# Swapping side chains on a minibinder for profilin 1

The target was profilin 1, a small protein that binds actin monomers. The site took in the edge of a β-sheet, the helix beside it and a largely hydrophobic patch on the sheet's other face.

Target sequence: VQGLTLGGLRCSVIRDSLLVEGEHSMDLRTKGAAGAPTFNITAAITNKTIVLAMGKEGVHGGCVNKKCYEMANHLRRSQY

Starting binder, 82 residues: NFFRRHRFRYVVRVPLPEEEGGDGGRVVMEIYIVAVTLRDPRRPKELARELEPFADVEIASPAEADRYAAMADDIRRYLRSQ

The predicted pose of the binder on its target:
């Protein structure tokens, strides 16, 4: 599993589609000490923005991805 | 850097969606949006308006902004390495 550190948070890369046409997103999950909570993150890019969604403890990665993707698409339709 | 690459930064707080059993009140995720600073001063106001319907939109606190800005910079660095 590929790793990446974002803002000092060590993460596992779950899916890297940042350069995939039609997607332009990446899903990640933070790494923590055994027993510590993990958090799901989706990163998306648009023409003029970076959109980072980070779920609170217990929020499923699919929910984080869906909301991040919806926000990014809205921005793309609005010329961002 | 006076270009302020992350000067137009917004945090959107999103309640639990109804399909996940939410009541619309409890915040379950935060979405950080950073716009690349452009010469057109009207674009930052337009971006804020586009975000307003999604959830509570606010400017991130200095400490919160630094973390999300660092995450965004790491995403840019990752993209350049590809």
């Amino acid at each position: 599993v590929q790793g990446l550190t974002l803002g000092g948070l060590r993460c596992s890369v779950i899916r890297d589609s940042l350069l995939v046409e039609g997607e332009h997103s990446m899903d990640l999950r933070t790494k923590g000490a055994a027993g510590a909570p993990t958090f799901n993150i989706t990163a998306a890019i648009t023409n003029k923005t970076i959109v980072l969604a980070m779920g609170k403890e217990g929020v499923h990665g699919g929910c984080v991805n869906k909301k991040c993707y919806e926000m990014a698409n809205h921005l793309r339709r609005s010329q961002y | 850097n006076f270009f302020r690459r992350h000067r137009f930064r917004y945090v959107v707080r999103v309640p639990l969606p109804e399909e996940e059993g939410g009541d619309g009140g409890r915040v379950v995720m935060e979405i950080y949006i950073v716009a690349v600073t452009l010469r057109d001063p009207r674009r930052p106001k337009e971006l804020a308006r586009e975000l307003e319907p999604f959830a509570d939109v606010e400017i991130a606190s200095p400490a919160e902004a630094d973390r999300y800005a660092a995450m965004a910079d790491d995403i840019r660095r990752y993209l350049r390495s590809q």

All structures and binding outcomes here were predicted by computer, and none was measured.

In the starting model, the binder's second strand paired with the target's backbone from Lys48 to Lys56. Its first helix lay against the target's helix, and its second covered the patch around target Leu6 and Leu18. Each trial changed only the binder and was compared with the working design, the best one up to that point.

## Trial 1: arginine 43 to lysine

Arg43, in the binder's first helix, sat near the like charge of target Lys48. Per the model, swapping it to lysine probably did not alter affinity. The lysine only grazed target Tyr80 and preserved the positive charge, so little had changed chemically. The swap was not kept.

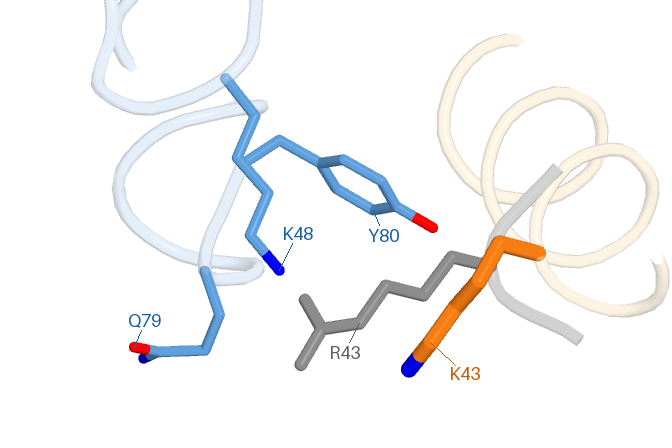
Arginine 43 to lysine near target Lys48 and Tyr80, with the old side chain gray, the new one orange and target residues blue. Here and below, any dashes link polar atoms that lie close in one sampled model; the discussion ignores those that don't recur across predictions.

## Trial 2: methionine 29 to glutamine

Met29, on the binder's pairing strand, rested against target Cys63, Val64 and Lys67. The predicted call on glutamine was worse binding. It touched only target Val59, and binder Val28 lost its backbone hydrogen bond to target Lys56. A polar amide probably suited this greasy surface less well than methionine, which stayed.

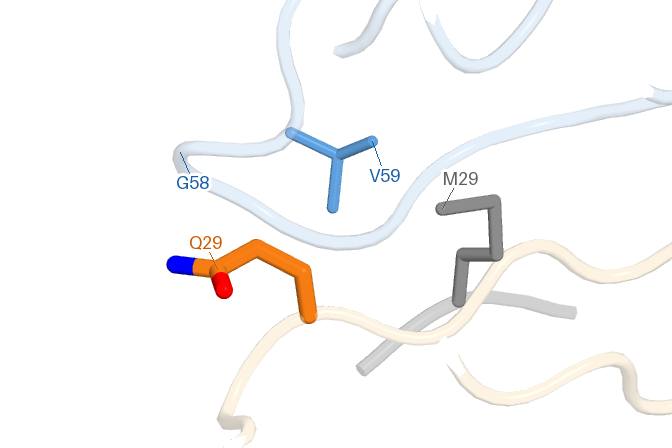
Methionine 29 to glutamine beside target Gly58 and Val59, with the old binder laid onto the new pose.

## Trial 3: arginine 43 to aspartate

This swap reversed the charge of binder Arg43, next to target Lys48. The short version for aspartate was likely no change in predicted binding. It lay against target Tyr80 and hydrogen-bonded to it, but was not kept. With lysine and aspartate both neutral in effect, charge here seemed to matter little.

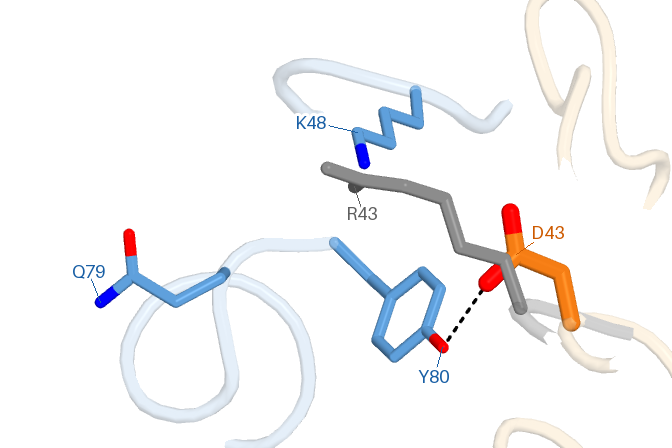
Arginine 43 to aspartate, with target Lys48, Gln79 and Tyr80.

## Trial 4: phenylalanine 2 to leucine, phenylalanine 54 to aspartate, isoleucine 75 to valine

In the binder's loops, Phe2 had no lasting contact and Phe54 touched target Met71 and His74. Ile75, in its second helix, met target Leu6 and Ala43. Per the model, the three swaps probably boosted affinity, and all entered the working design.

Neither Leu2 nor Asp54 held a steady contact, while Val75 still touched target Ala43. Elsewhere, binder Leu16 reached target Val59 and Cys63, and binder Arg43 settled against target Tyr80, though other contacts went. These mixed changes did not explain the gain or single out a swap.

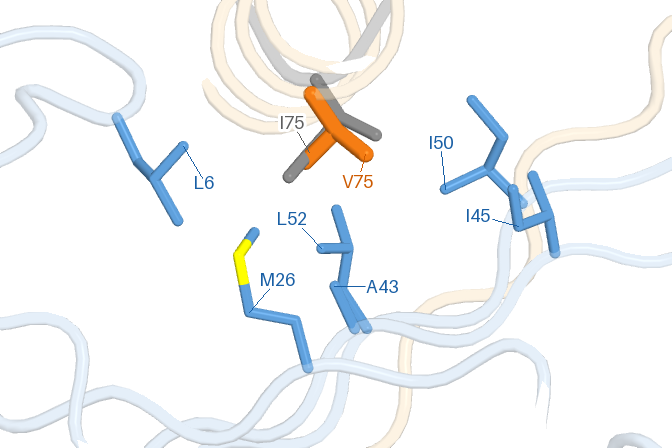
Isoleucine 75 to valine among target residues including Leu6, Ala43 and Ile50.

## Trial 5: leucine 16 to arginine, valine 28 to isoleucine, leucine 47 to serine

On the binder's strands, Leu16 touched target Val59, Cys63 and Lys67, and Val28 paired with the backbone of target Lys56. Leu47, in its first helix, nestled among target His74, Leu75, Ser78 and Tyr80. The predicted call was far worse binding, and the set was dropped.

The binder shifted, and none of the new residues stayed in contact. Making both leucines polar plausibly removed hydrophobic anchors, although the swaps were not tested separately.

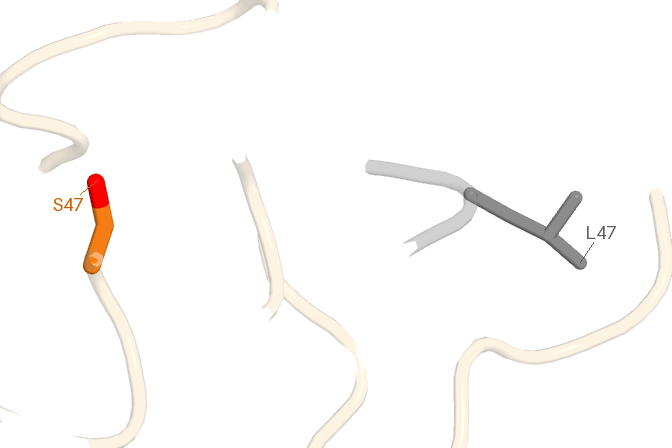
Leucine 47 to serine, with the old binder laid onto the new pose.

## Trial 6: valine 27 to aspartate, valine 36 to tyrosine, methionine 71 to asparagine

In the binder's loops, Val27 brushed target Lys56, and Val36 both touched target Lys48 and bonded to its backbone. The binder's own Met71, in the second helix, lay on target Leu6. The short version for this set was likely worse binding in the model, so it was left out.

Asp27 remained peripheral, Tyr36 kept the backbone bond but leaned onto target Thr49 and Ile50, and Asn71 added a hydrogen bond to the backbone of target Gly7. Binder Val28 lost its pairing with target Lys56, which may have contributed.

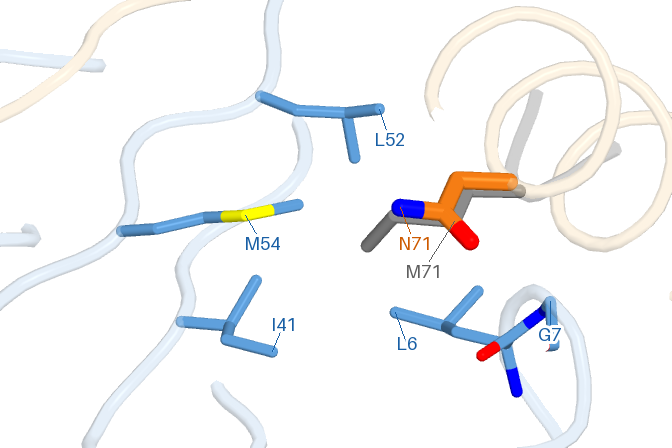
Methionine 71 to asparagine, with target Leu6, Gly7, Ile41, Leu52 and Met54.

## Trial 7: glutamate 30 to threonine

Glu30, on the binder's pairing strand, was joined backbone to backbone with target Met54. Per the model, threonine probably left affinity unchanged, and it was not adopted. The bond survived, presumably because it needs only main-chain atoms and threonine sits comfortably in a strand.

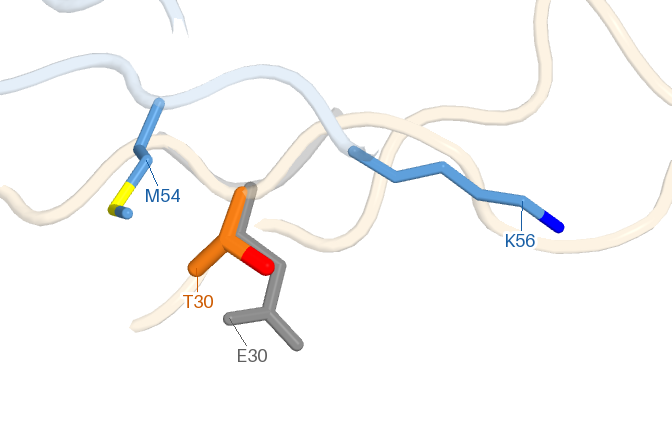
Glutamate 30 to threonine beside target Met54 and Lys56.

## Trial 8: alanine 35 to threonine

Ala35, at the end of the same binder strand, skimmed target Lys48 and Thr49. The predicted call on threonine was no difference. It made the same glancing contacts, suggesting that its extra atoms found little to engage, and alanine stayed.

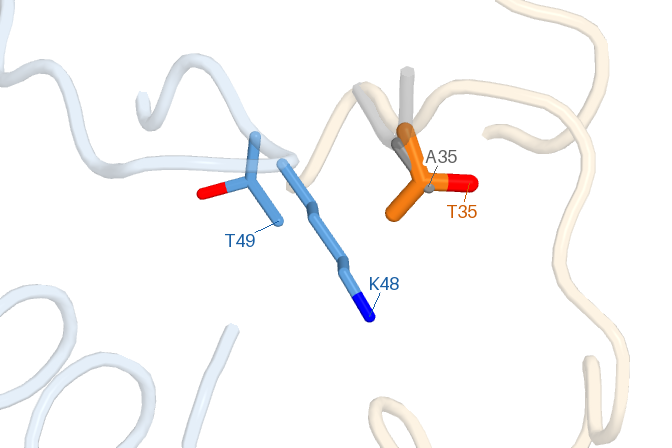
Alanine 35 to threonine beside target Lys48 and Thr49.

## Trial 9: glutamate 30 to alanine, isoleucine 31 to valine, valine 34 to lysine

Along the binder's pairing strand, Glu30 and Val34 bonded to the backbones of target Met54 and Ile50, while Ile31 touched target Lys67 and Met71. The short version was likely no change in predicted binding, and none of the swaps was kept.

Ala30 now paired with target Leu52, and Val31 touched target Thr49. Lys34 paired with target Lys48 and hydrogen-bonded to the backbone of target Thr46 and Asn47. The strand had apparently slipped by two residues, trading one register for a comparable one.

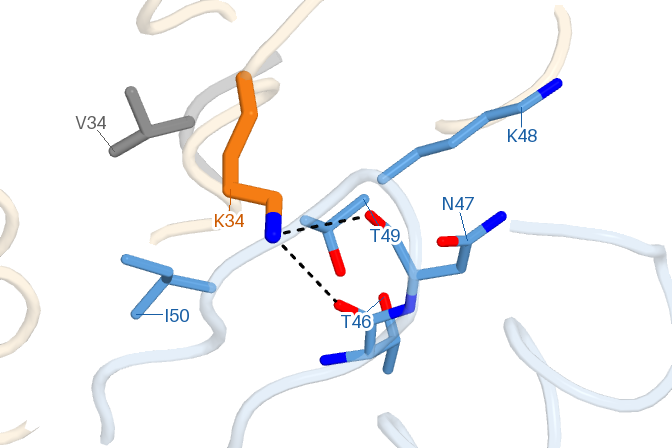
Valine 34 to lysine along target Thr46 through Ile50, with the old binder laid onto the new pose.

## Trial 10: methionine 29 to phenylalanine, alanine 48 to isoleucine, alanine 72 to tyrosine

Binder Met29 lay against target Gly55, Cys63, Val64 and Lys67. In the binder's helices, Ala48 touched target Met71 and Ala72 touched target Ile50. Per the model, enlarging all three probably lowered affinity, and the set was discarded.

Each kept its partners, and Phe29 added target Val59, but binder Ile31 came away from target Lys67 and Met71, and binder Leu47 no longer rested on target His74. The added bulk may have propped the surfaces apart.

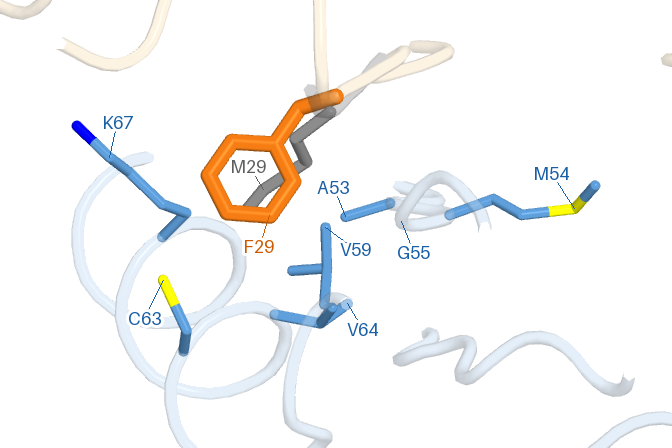
Methionine 29 to phenylalanine among target residues including Val59, Cys63, Val64 and Lys67.

## Trial 11: glutamate 50 to tyrosine

Glu50, in the binder's first helix, hydrogen-bonded to target His74. The predicted call on tyrosine was worse binding. The ring lay against the histidine without that bond, and binder Arg43 and Pro44 lost their hold on target Tyr80. The glutamate probably helped seat the helix, and it stayed.

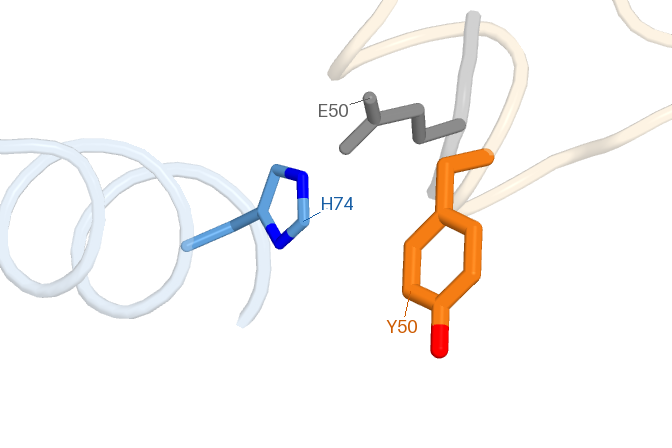
Glutamate 50 to tyrosine beside target His74.

## Trial 12: valine 27 to serine

Binder Val27, in the loop before the pairing strand, made only slight contact with target Lys56. The short version for serine was likely no change in computed affinity. It had no lasting partner, consistent with a position on the rim, and was not carried forward.

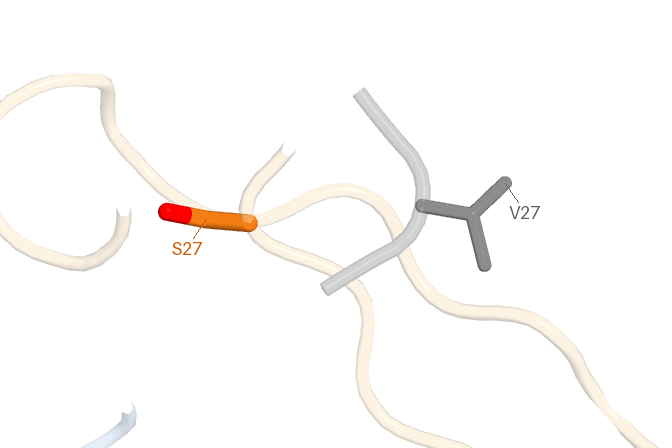
Valine 27 to serine, with the old binder laid onto the new pose.

## Trial 13: valine 36 to proline, threonine 37 to serine, proline 44 to arginine

Binder Val36 paired with target Lys48, which binder Thr37 also brushed. Pro44, in the binder's first helix, rested on target Tyr80. Per the model, these swaps probably lowered affinity, and they were dropped.

Pro36 lost the backbone bond, Ser37 touched target Tyr80, and Arg44 found no steady partner. Proline has no amide hydrogen and restricts the backbone, so it may have frayed the pairing, though the other swaps could share the blame.

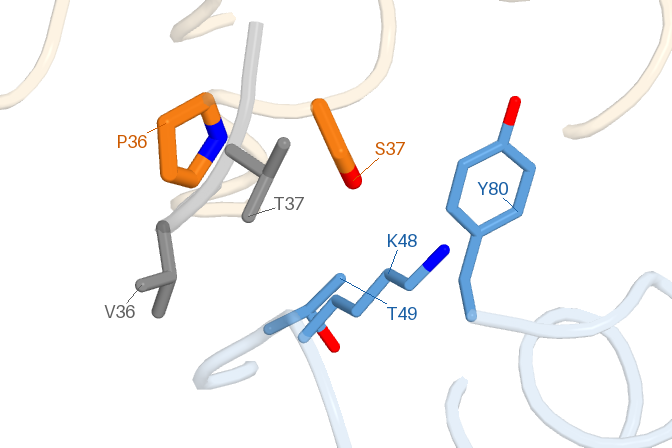
Valine 36 to proline and threonine 37 to serine, with target Lys48, Thr49 and Tyr80.

## Trial 14: isoleucine 31 to methionine

Binder Ile31 pointed from the pairing strand toward target Lys67 and Met71. The predicted call on methionine was far better binding, and it joined the working design.

Met31 kept those partners and also reached Val51 and Ala53 on the target's strand. Its longer, unbranched chain probably filled the space between sheet and helix in a way that β-branched isoleucine or valine could not. Farther off, binder Phe3 and Phe8 gained target Ile50, and binder Tyr68 gained target Leu52, although binder Leu16 left target Val59 and Cys63.

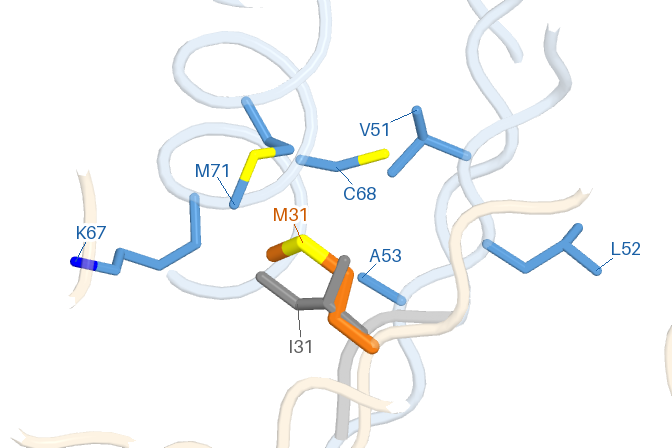
Isoleucine 31 to methionine among target residues including Val51, Ala53, Lys67 and Met71.

## Trial 15: isoleucine 33 to valine, arginine 39 to glutamate, aspartate 73 to glutamate

Ile33, on the binder's pairing strand, touched target Thr49, Met71 and Leu75. Binder Arg39, in a loop, and Asp73, in the second helix, had no steady contacts. The short version was likely far worse binding in the model, and nothing was kept.

Val33 retained only target Thr49, and neither glutamate engaged the target. Losing reach to the target's helix was the most visible explanation, but indirect effects of the other swaps, including a charge reversal, remained possible.

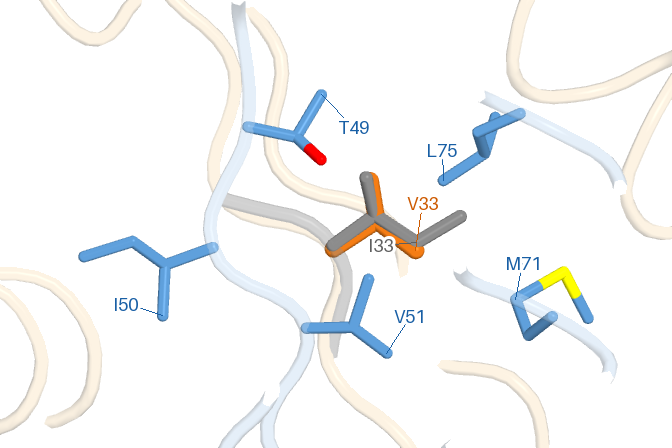
Isoleucine 33 to valine among target residues including Thr49, Met71 and Leu75.

## Trial 16: aspartate 40 to asparagine

Asp40, in a binder loop, hydrogen-bonded through its backbone to target Tyr80. Per the model, asparagine probably did not alter affinity, so aspartate stayed. Asn40 only grazed the tyrosine, while binder Glu19 gained a salt bridge to target Lys67. Either the lost bond mattered little or the new one offset it.

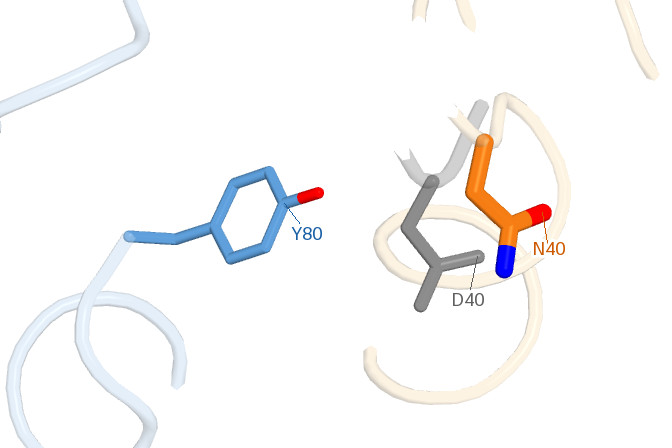
Aspartate 40 to asparagine beside target Tyr80.

## Trial 17: leucine 51 to glycine

Leu51, at the end of the binder's first helix, lay across target Glu70, Met71 and His74. The predicted call on glycine was worse binding, and leucine remained. Gly51 held no contact, binder Ala48 left target Met71, and binder Glu50 lost its bond to target His74. Glycine probably both removed packing and loosened the helix end.

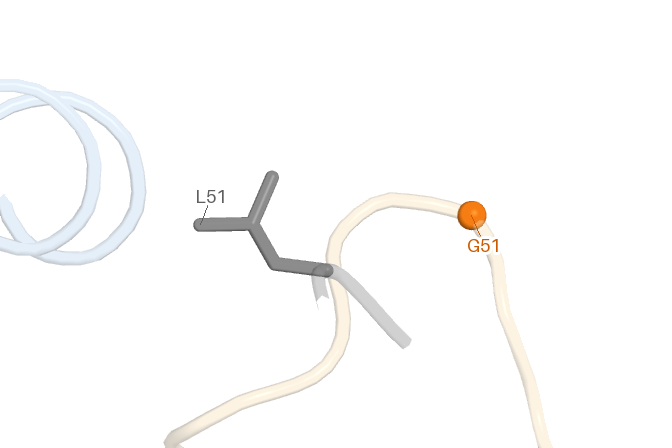
Leucine 51 to glycine, with the old binder laid onto the new pose.

## Trial 18: tyrosine 32 to leucine, leucine 51 to valine, leucine 79 to phenylalanine

Binder Tyr32 paired with target Leu52, and binder Leu51 touched target Glu70, Met71 and His74. Leu79, in the binder's second helix, met target Leu18 and Leu19. The short version was likely far worse predicted binding, and the set was rejected.

All three kept their partners, with Leu32 also resting on target Leu52 and Phe79 adding target Ile45. The local contacts therefore did not explain the drop. Losses appeared elsewhere, including binder Leu47's backbone bond to target His74, but could not be assigned to one swap.

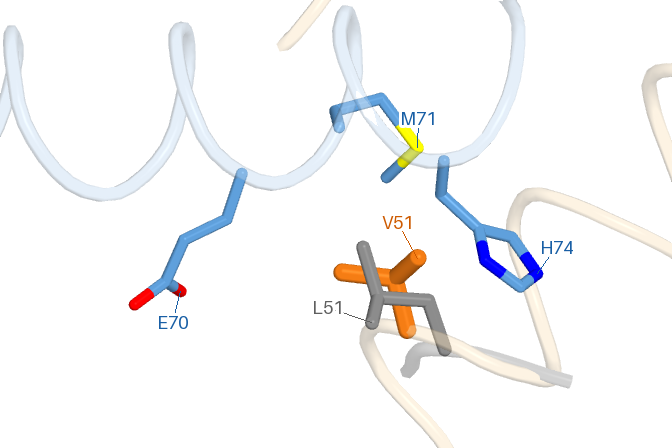
Leucine 51 to valine beside target Glu70, Met71 and His74.

## Trial 19: tyrosine 10 to valine, glutamate 30 to phenylalanine, isoleucine 33 to tryptophan

Tyr10, on the binder's first strand, had no lasting contact. Binder Glu30 paired with target Met54, and binder Ile33 touched target Thr49, Met71 and Leu75. Per the model, the swaps probably lowered affinity, and they were not kept.

The binder moved, with Phe30 now pairing with target Leu52 and Val10 still out of contact. Trp33 exchanged target Met71 for Tyr80. The indole may have been too large for the original arrangement, though it was not tested alone.

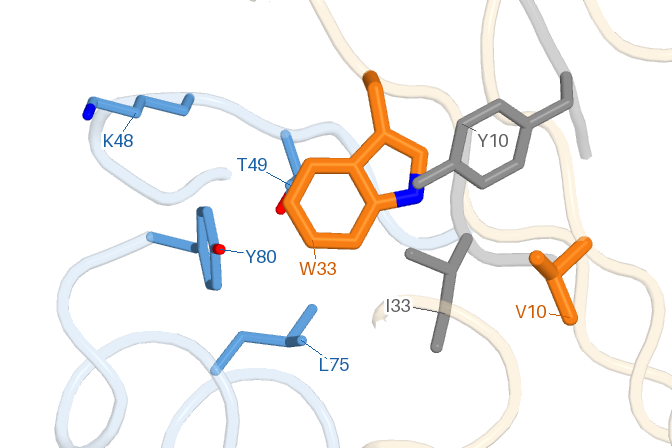
Isoleucine 33 to tryptophan and tyrosine 10 to valine, with target Lys48, Thr49, Leu75 and Tyr80 and the old binder laid onto the new pose.

## The final design

The best design came from trial 14. It carried phenylalanine 2 to leucine, phenylalanine 54 to aspartate, isoleucine 75 to valine and isoleucine 31 to methionine. It was predicted to bind far better than the start, with a confidently modelled interface.

Final sequence: NLFRRHRFRYVVRVPLPEEEGGDGGRVVMEMYIVAVTLRDPRRPKELARELEPDADVEIASPAEADRYAAMADDVRRYLRSQ

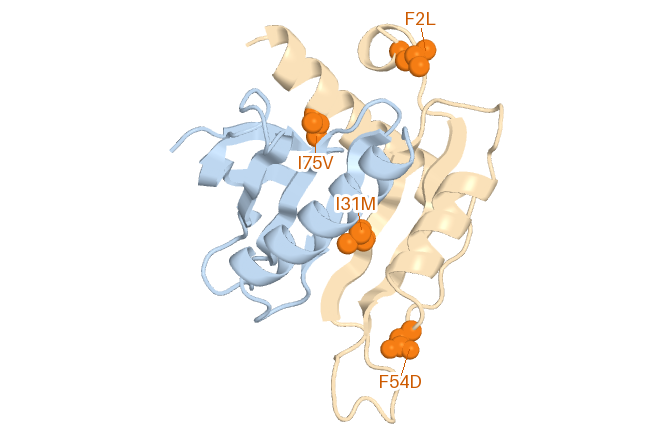
The final complex, with the target pale blue, the binder pale orange and side chains that differ from the start as orange spheres.

## What this target wants from a binder

The predictions favored a strand paired along the target's sheet edge through the backbones of binder positions 28, 30, 32, 34 and 36. Between them, hydrophobic side chains reached toward the target's helix: methionine at 29, methionine at 31 and isoleucine at 33. Methionine at 31 was the only improvement traced to a single swap.

On the binder's first helix, the predictions favored leucines at 47 and 51 and a glutamate at 50 to hydrogen-bond with target His74. On the second, Met71, Val75, Tyr78 and Leu79 covered the hydrophobic patch, with Tyr78 also bonding to target Gln2 and Asp16, though none was tested alone. Binder positions 27, 30, 35, 40 and 43 tolerated the single swaps tried without gain.

The predictions argued against glutamine at binder position 29, tyrosine at 50 and glycine at 51. With less certainty, since these came in groups, they also disfavored polar replacements for the leucines at 16 and 47, a smaller or much larger residue at 33, proline at 36, and added bulk at 29, 48 and 72 together.